Editing a nanobody against flagellar protein FliS

Target, FliS: MTENYIRDYMRLAYQEAVNVQRLFVDAMKSTGVKERLWAHLDAFQRNVNTMNEFMYHTSEVENAAQYVKFLEQAKLFRQLVDEKLKNHSYTKSDRDKIYDAVMALDSAMPLAL

Starting nanobody: QVQLQESGGGLVQAGGSLRLSCAASGSDLYINAMGWYRQAPGKEREFVAAIKRSGSTEYADSVKGRFTISRDNAKNTVYLQMNSLKPEDTAVYYCAVEDSFNGGRIYWGQGTQVTVSS

The predicted pose of the binder on its target:
């Protein structure tokens, strides 16, 4: 069930992206939230890396195109969040961009239902 | 833990319409996907429609063009507009939701009966 591992780590990565997005909203309201946000971003990256490893070592992946699109969007998501954290940028426009990046990940995921 | 409240089922004549609703509630929810399955007596539960948080949809071939799924992300509520109903649409309709925080665990509603008379 090796394709199931690809899907499972994709889901874990997506969950961490949602956690990042939710904490990014809260970062405007609470000092100290940034370390928690960074921890989730790190977990996001670990799950993406593991997903990518299973992709590389798995033959006959039915949903390969969707997983590749997800990995592409994951790279863009990470770059976006890194930029906002580096620049201490937490505007409404920044929050909207993070939300849109999470929706791009969602759109790339195979339907679970 | 997620609680699902389904509504909108009932008896309707062929060619009629019904709108199903399913509201998800619980603490700290983030619902990835929401959808509907149905099960007619003596048959296996079958996929009807699903919608992702992004708005992307999928439909079973048997309902395309007649059923429309939509969701309100703020209310964690999914809707199924069923038009041009046929007797073969008669089934118990089950809401299904995927919760992000439980590793993608899928929660099922209790079901609502849809009966289409000829």
């Amino acid at each position: 069930m090796t394709e199931n591992y690809i899907r499972d780590y994709m889901r874990l990565a997506y969950q961490e992206a949602v956690n990042v997005q939710r904490l990014f909203v809260d970062a405007m309201k609470s000092t100290g939230v940034k370390e928690r946000l960074w921890a989730h971003l790190d977990a996001f990256q670990r799950n993406v890396n593991t997903m990518n490893e299973f992709m590389y070592h798995t033959s006959e992946v039915e949903n390969a195109a969707q997983y590749v699109k997800f990995l592409e969007q994951a790279k863009l998501f990470r770059q976006l969040v890194d930029e906002k954290l580096k620049n201490h940028s937490y505007t409404k426009s920044d929050r909207d961009k993070i939300y849109d990046a999470v929706m791009a990940l969602d759109s790339a995921m195979p339907l679970a239902l | 833990q997620v609680q699902l409240q389904e509504s909108g089922g009932g008896l309707v004549q062929a060619g009629g319409s019904l709108r199903l609703s399913c509201a998800a509630s619980g603490s700290d929810l983030y619902i990835n996907a929401m959808g509907w399955y149905r099960q007619a007596p003596g048959k296996e539960r079958e996929f009807v429609a699903a919608i992702k948080r992004s708005g992307s949809t999928e439909y079973a071939d048997s309902v395309k063009g007649r059923f429309t799924i939509s969701r309100d992300n703020a209310k964690n509520t999914v809707y199924l507009q069923m038009n041009s109903l046929k007797p073969e649409d008669t089934a118990v309709y089950y809401c299904a939701v995927e919760d992000s925080f439980n590793g993608g665990r899928i929660y099922w509603g209790q079901g609502t009966q849809v009966t289409v008379s000829s």

The site covers helical FliS residues from R11 to R22 and from Y99 to S107, plus the loop from M109 to L113. Numbering is sequential along each chain, without an antibody scheme. All structures and binding changes here come from computation, not experiment. Edits are always in the nanobody, and each mutant is compared with the reference, the best design so far.

What happens with D28N and S100D? In CDR1, D28 forms a salt bridge with target R22, while in CDR3 the S100 backbone hydrogen-bonds to target Q15. Predicted affinity is lower. The model cannot place the mutant reliably, but losing the charge opposite target R22 may contribute.

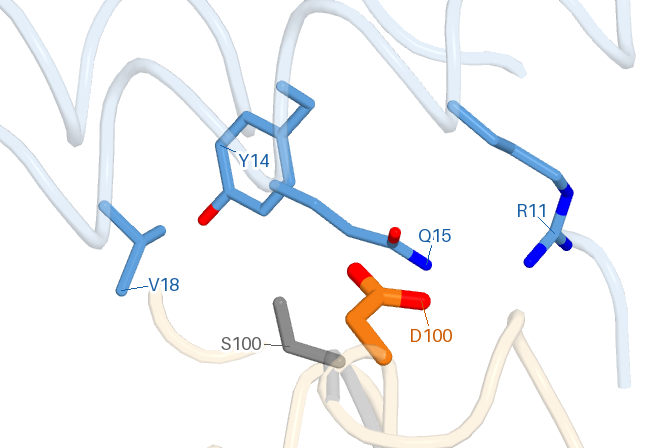
S100D near target Y14 and Q15, with the old side chain gray, the new one orange and target residues blue. These views use one predicted model apiece and draw its polar contacts as dashes; the text goes by what most predictions agree on, which may be fewer bonds.

How do Y30Q and G35V fare? Both are in CDR1, where Y30 rests on target V18 and G35 grazes target L113. The mutant ranks lower. Its placement is uncertain, though glutamine may cover the valine less well than a ring does.

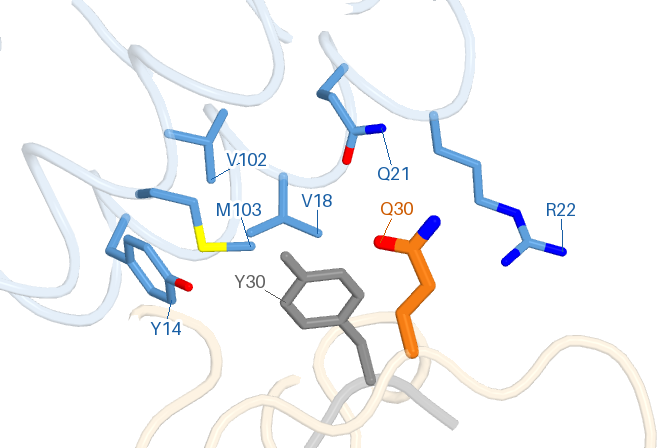
Y30Q near target Y14, V18 and R22.

What about R53F with S100Q? R53, in CDR2, lies against target M103 and bonds to target D106 through its backbone, as S100 does to target Q15. The predicted effect is negative, with no dependable structure to explain it.

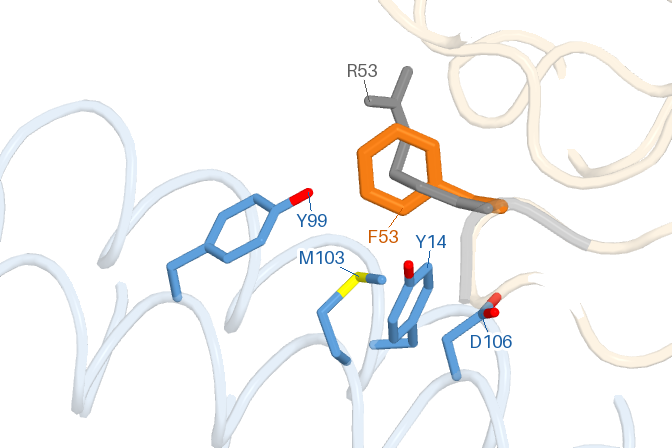
R53F near target M103 and D106.

And R53L with F101N? R53 touches target M103 and D106, and F101, in CDR3, leans on target R22. The pair is predicted to diminish binding. No clear arrangement emerges, but losing the aromatic ring is a possible cost.

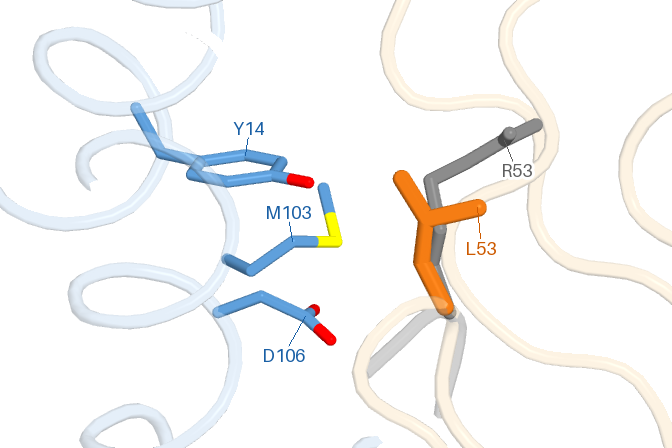
R53L near target Y14, M103 and D106.

What do F101W and G103N do? F101 meets target R22, and its CDR3 neighbor G103 brushes target R11 and Q15. This mutant is less likely to bind, by the model. With its position unresolved, neither edit can be singled out.

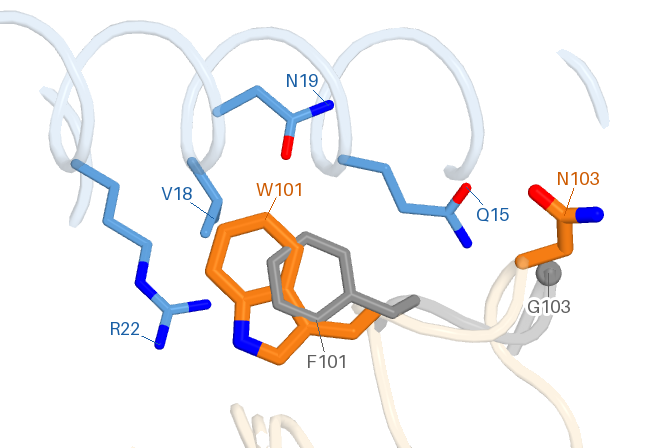
F101W and G103N near target Q15, V18, N19 and R22.

What follows from S54G and E98L? S54, in CDR2, hydrogen-bonds to target D106 through both backbone and side chain, and E98, in CDR3, pairs with target R11. Predicted affinity is lower. The structure is unreliable, but removing a hydroxyl and a salt-bridging acid plausibly costs polar anchoring.

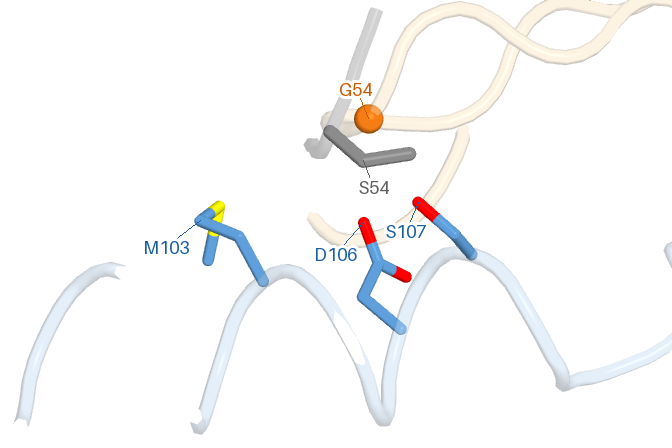
S54G near target M103, D106 and S107.

How about Y30R and R53D? Y30 covers target V18, and R53 contacts target M103 and D106. The mutant ranks lower and has no settled placement. Charge repulsion is conceivable, since arginine would sit near target R22 and aspartate near target D106.

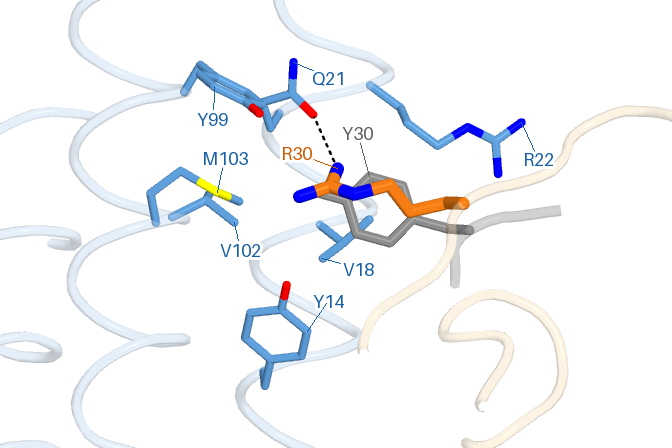
Y30R near target Y14, V18 and R22.

What does S100L do alone? The serine holds target Q15 through a backbone hydrogen bond. Predicted affinity is much higher, and this mutant becomes the reference. Leucine keeps that bond and nestles against target Y14, Q15 and V18, probably burying a greasy patch that serine leaves open. F101 shifts from target R22 toward N19, and framework residues Y37 and F47 lose contact with the target loop.

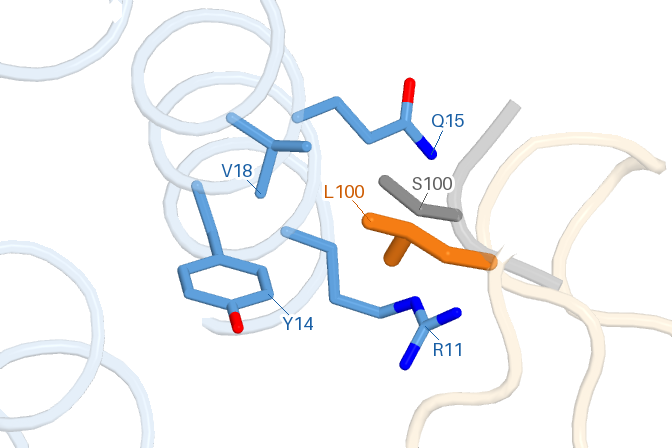
S100L near target Y14, Q15 and V18.

What comes of Y30P and K52R? Y30 touches target V18. K52, in CDR2, hydrogen-bonds to the backbone of target D106, S107 and M109 and lies along L111. The predicted effect is negative. Proline still meets target V18, while arginine gains a salt bridge with target D106 and a backbone bond to P110 but drops those to S107 and M109. Lysine may fit this backbone better, or the tyrosine may be missed.

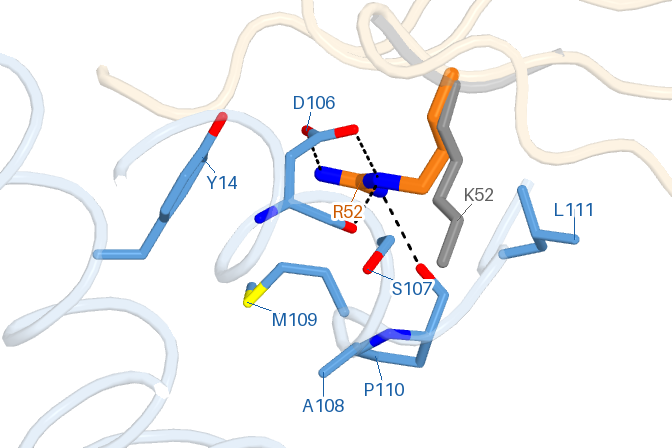
K52R near target D106, S107, M109 and P110.

What if R53L is paired with F101P? R53 rests on target M103, and F101 spans target Q15, V18 and N19. The mutant ranks far lower. Leucine retains target M103, but proline only skims target Q15 and R22, suggesting that this helix needs a broader side chain.

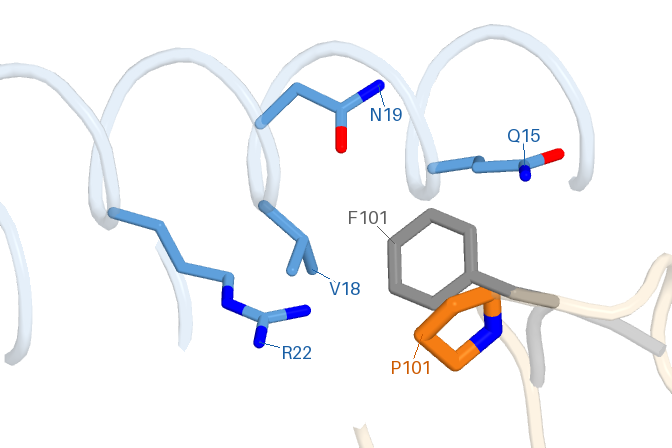
F101P near target Q15, V18, N19 and R22.

How do N32E and F101W fare? N32, in CDR1, hardly reaches target Y14 and D106, while F101 covers target Q15, V18 and N19. The pair is predicted to boost binding and joins S100L in the reference. Glutamate lies against target M109 and D106, despite the like charge, and tryptophan stretches across target Q15, V18 and R22. Y30 also gains a hydrogen bond to target Y14. Added surface contact from either edit could be responsible.

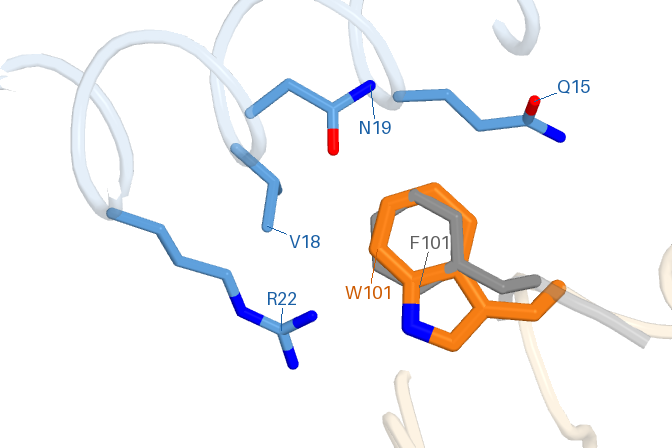
F101W near target Q15, V18, N19 and R22.

What does A33E do? This small CDR1 residue sits against target L113. Predicted affinity is much lower. Glutamate touches target L111 through L113 and bonds to their stretch of backbone, but E32 loses target M109 and E98 loses target A112. Burying a charge among leucines probably costs more than the new bonds return.

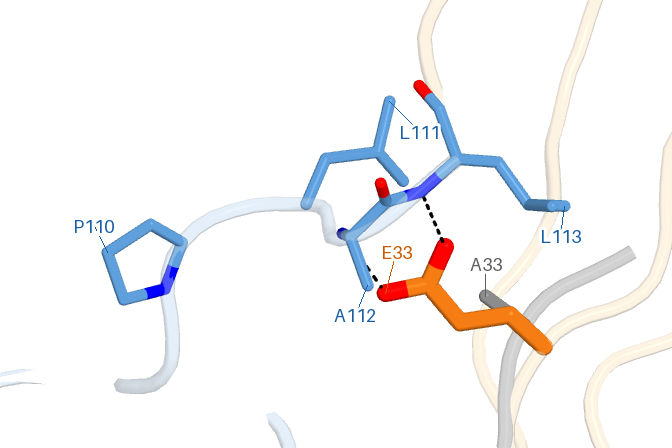
A33E near target L111, A112 and L113.

What about E32N with S56I? E32 contacts target D106 and M109, and S56, in CDR2, hydrogen-bonds to target S107. The mutant ranks lower. Asparagine only grazes target Y14 and D106, and isoleucine touches target S107 without the bond. The shorter reach at position 32 may matter, though the edits are not separated.

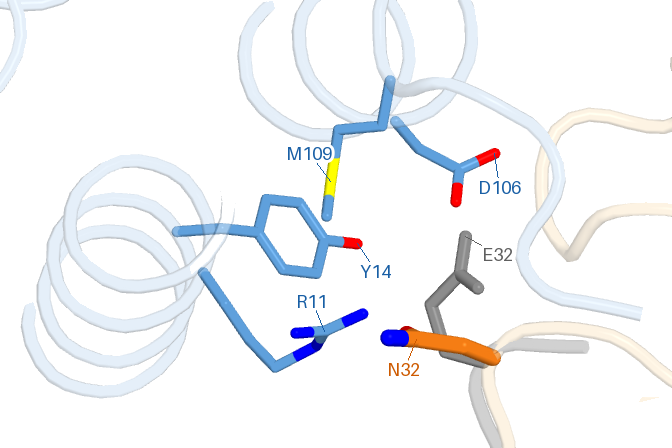
E32N near target Y14, D106 and M109.

And Y30I with W101Y? Y30 hydrogen-bonds to target Y14 and covers V18, while W101 spans target Q15, V18 and R22. By the model, binding is less likely. Isoleucine moves to target R22, and the new tyrosine meets target Q15 and bonds to N19. Neither now covers target V18, which may outweigh the hydrogen bonds gained.

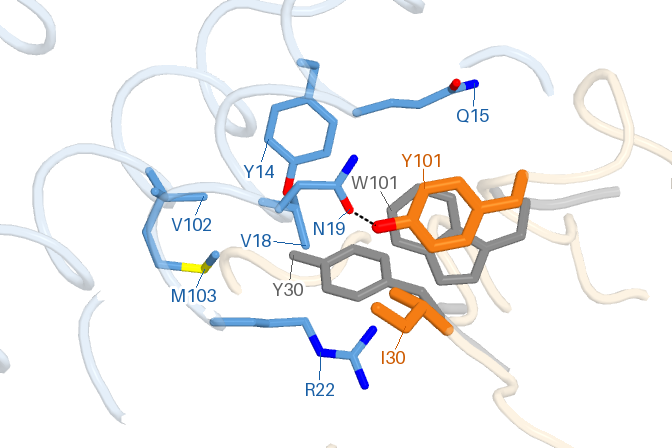
W101Y and Y30I near target Y14, V18, N19 and R22.

What happens with R53V and S56V? R53 lies on target M103, and S56 bonds to target S107. The predicted effect is positive, and both edits enter the reference. V53 fits against target M103 and D106, and V56 against target S107, although K52 loses its bond to that serine's backbone. Compact nonpolar side chains may sit well on this helix, but neither edit is tested alone.

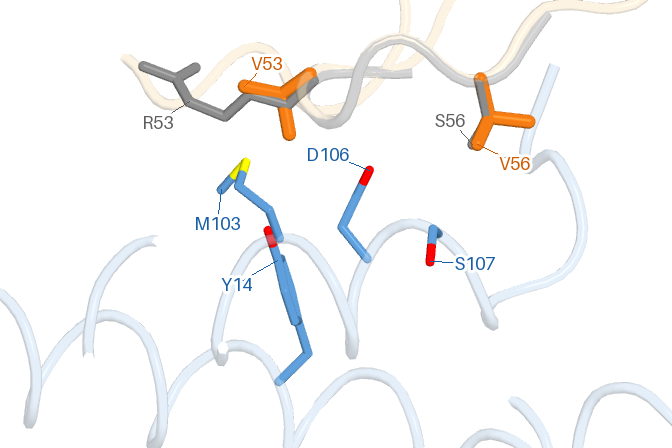
R53V and S56V near target M103, D106 and S107.

How do A50M and K52Y fare? Both CDR2 residues touch target L111, and K52 bonds to the backbone of target D106 and M109. Predicted affinity is far lower. The model finds no trustworthy arrangement, so crowding and loss of the lysine's amine are only possible causes.

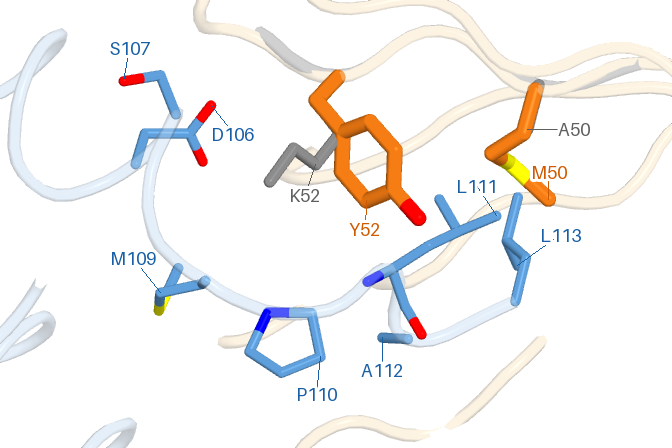
K52Y and A50M, overlaid on the reference's pose, near target D106, M109 and L111.

What do E32Y and A50Q do? E32 meets target D106 and M109, and A50 meets target L111. They are predicted to diminish binding sharply. Tyrosine reaches target Y14, M109 and A112, and glutamine bonds to the backbone of target L113. However, F47 loses target L111 and E98 loses target A112, so the added bulk may displace the loop.

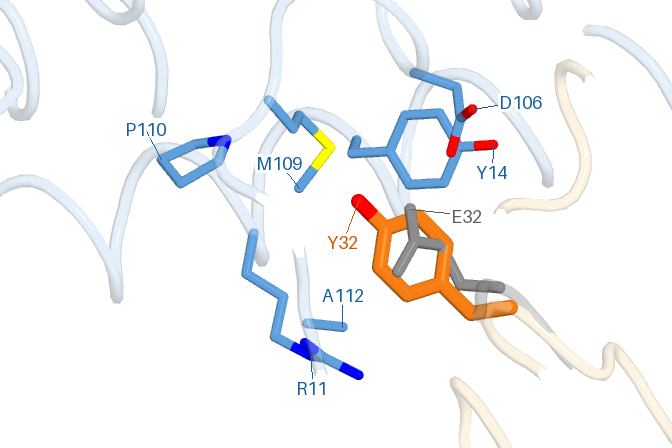
E32Y near target Y14, M109 and A112.

What about K52L alone? The lysine bonds to the backbone of target D106 and M109 and runs alongside L111. The mutant ranks far lower, with no reliable placement. Leucine's side chain cannot donate hydrogen bonds, which suggests that nonpolar contact is not enough here.

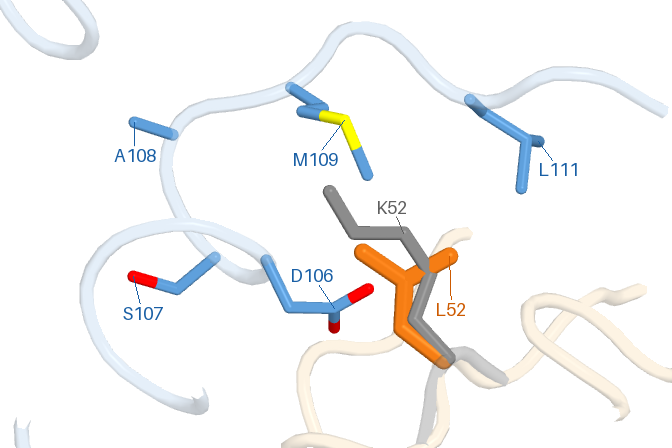
K52L, overlaid on the reference's pose, near target D106, M109 and L111.

And E32D? E32 lies against target M109 and the like-charged D106. Predicted affinity is lower. Aspartate stays near target D106 but loses the close fit to both residues, even as L29 gains a backbone bond to target R22. The shorter acid seemingly keeps the repulsion without the compensating contact.

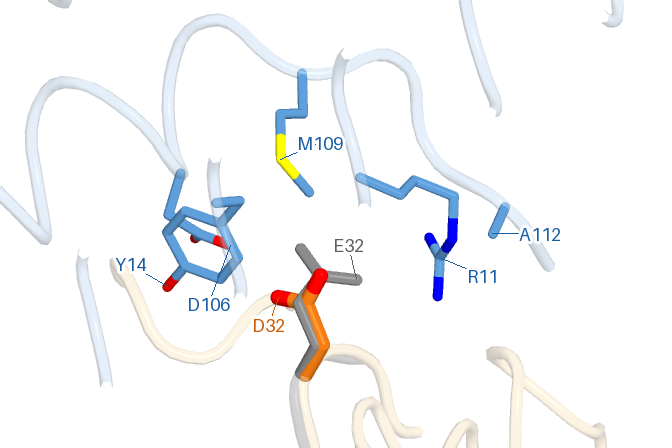
E32D near target D106 and M109.

The best design overall carries N32E, R53V, S56V, S100L and W101 in place of F101. It ranks far above the start, and its predicted interface is confident.

Final nanobody: QVQLQESGGGLVQAGGSLRLSCAASGSDLYIEAMGWYRQAPGKEREFVAAIKVSGVTEYADSVKGRFTISRDNAKNTVYLQMNSLKPEDTAVYYCAVEDLWNGGRIYWGQGTQVTVSS

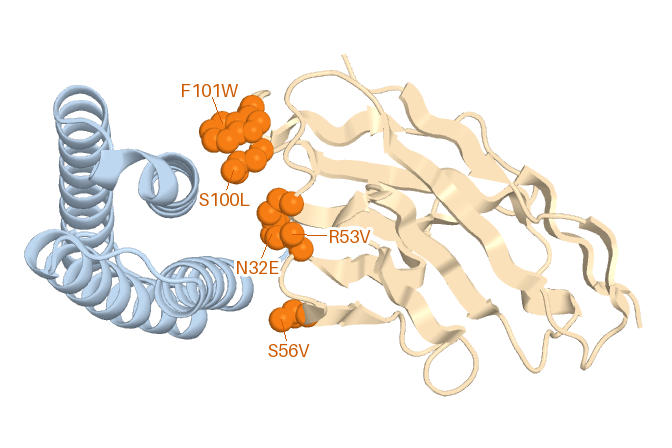
The final complex, with FliS pale blue, the nanobody pale orange and the changed side chains as orange spheres.

What does FliS want from a binder? The predictions favor nonpolar cover over target Y14, Q15 and V18, most clearly from leucine at nanobody position 100, with support from the rings of Y30 and W101. Around target M103 to M109, they favor lysine at 52 to bond with the backbone, glutamate's reach at 32 and, as a pair, valines at 53 and 56. The best design also keeps S54 bonded to target D106 and the acids D28 and E98 opposite target R22 and R11, though none of these is tested alone.

Against target L111 and L113, the predictions favor small alanines at 33 and 50, flanked by the nanobody's F47, Y37 and I106. They disfavor charge or bulk in that space, removal of the amine at 52, a shorter side chain at 32 and loss of the ring at 101.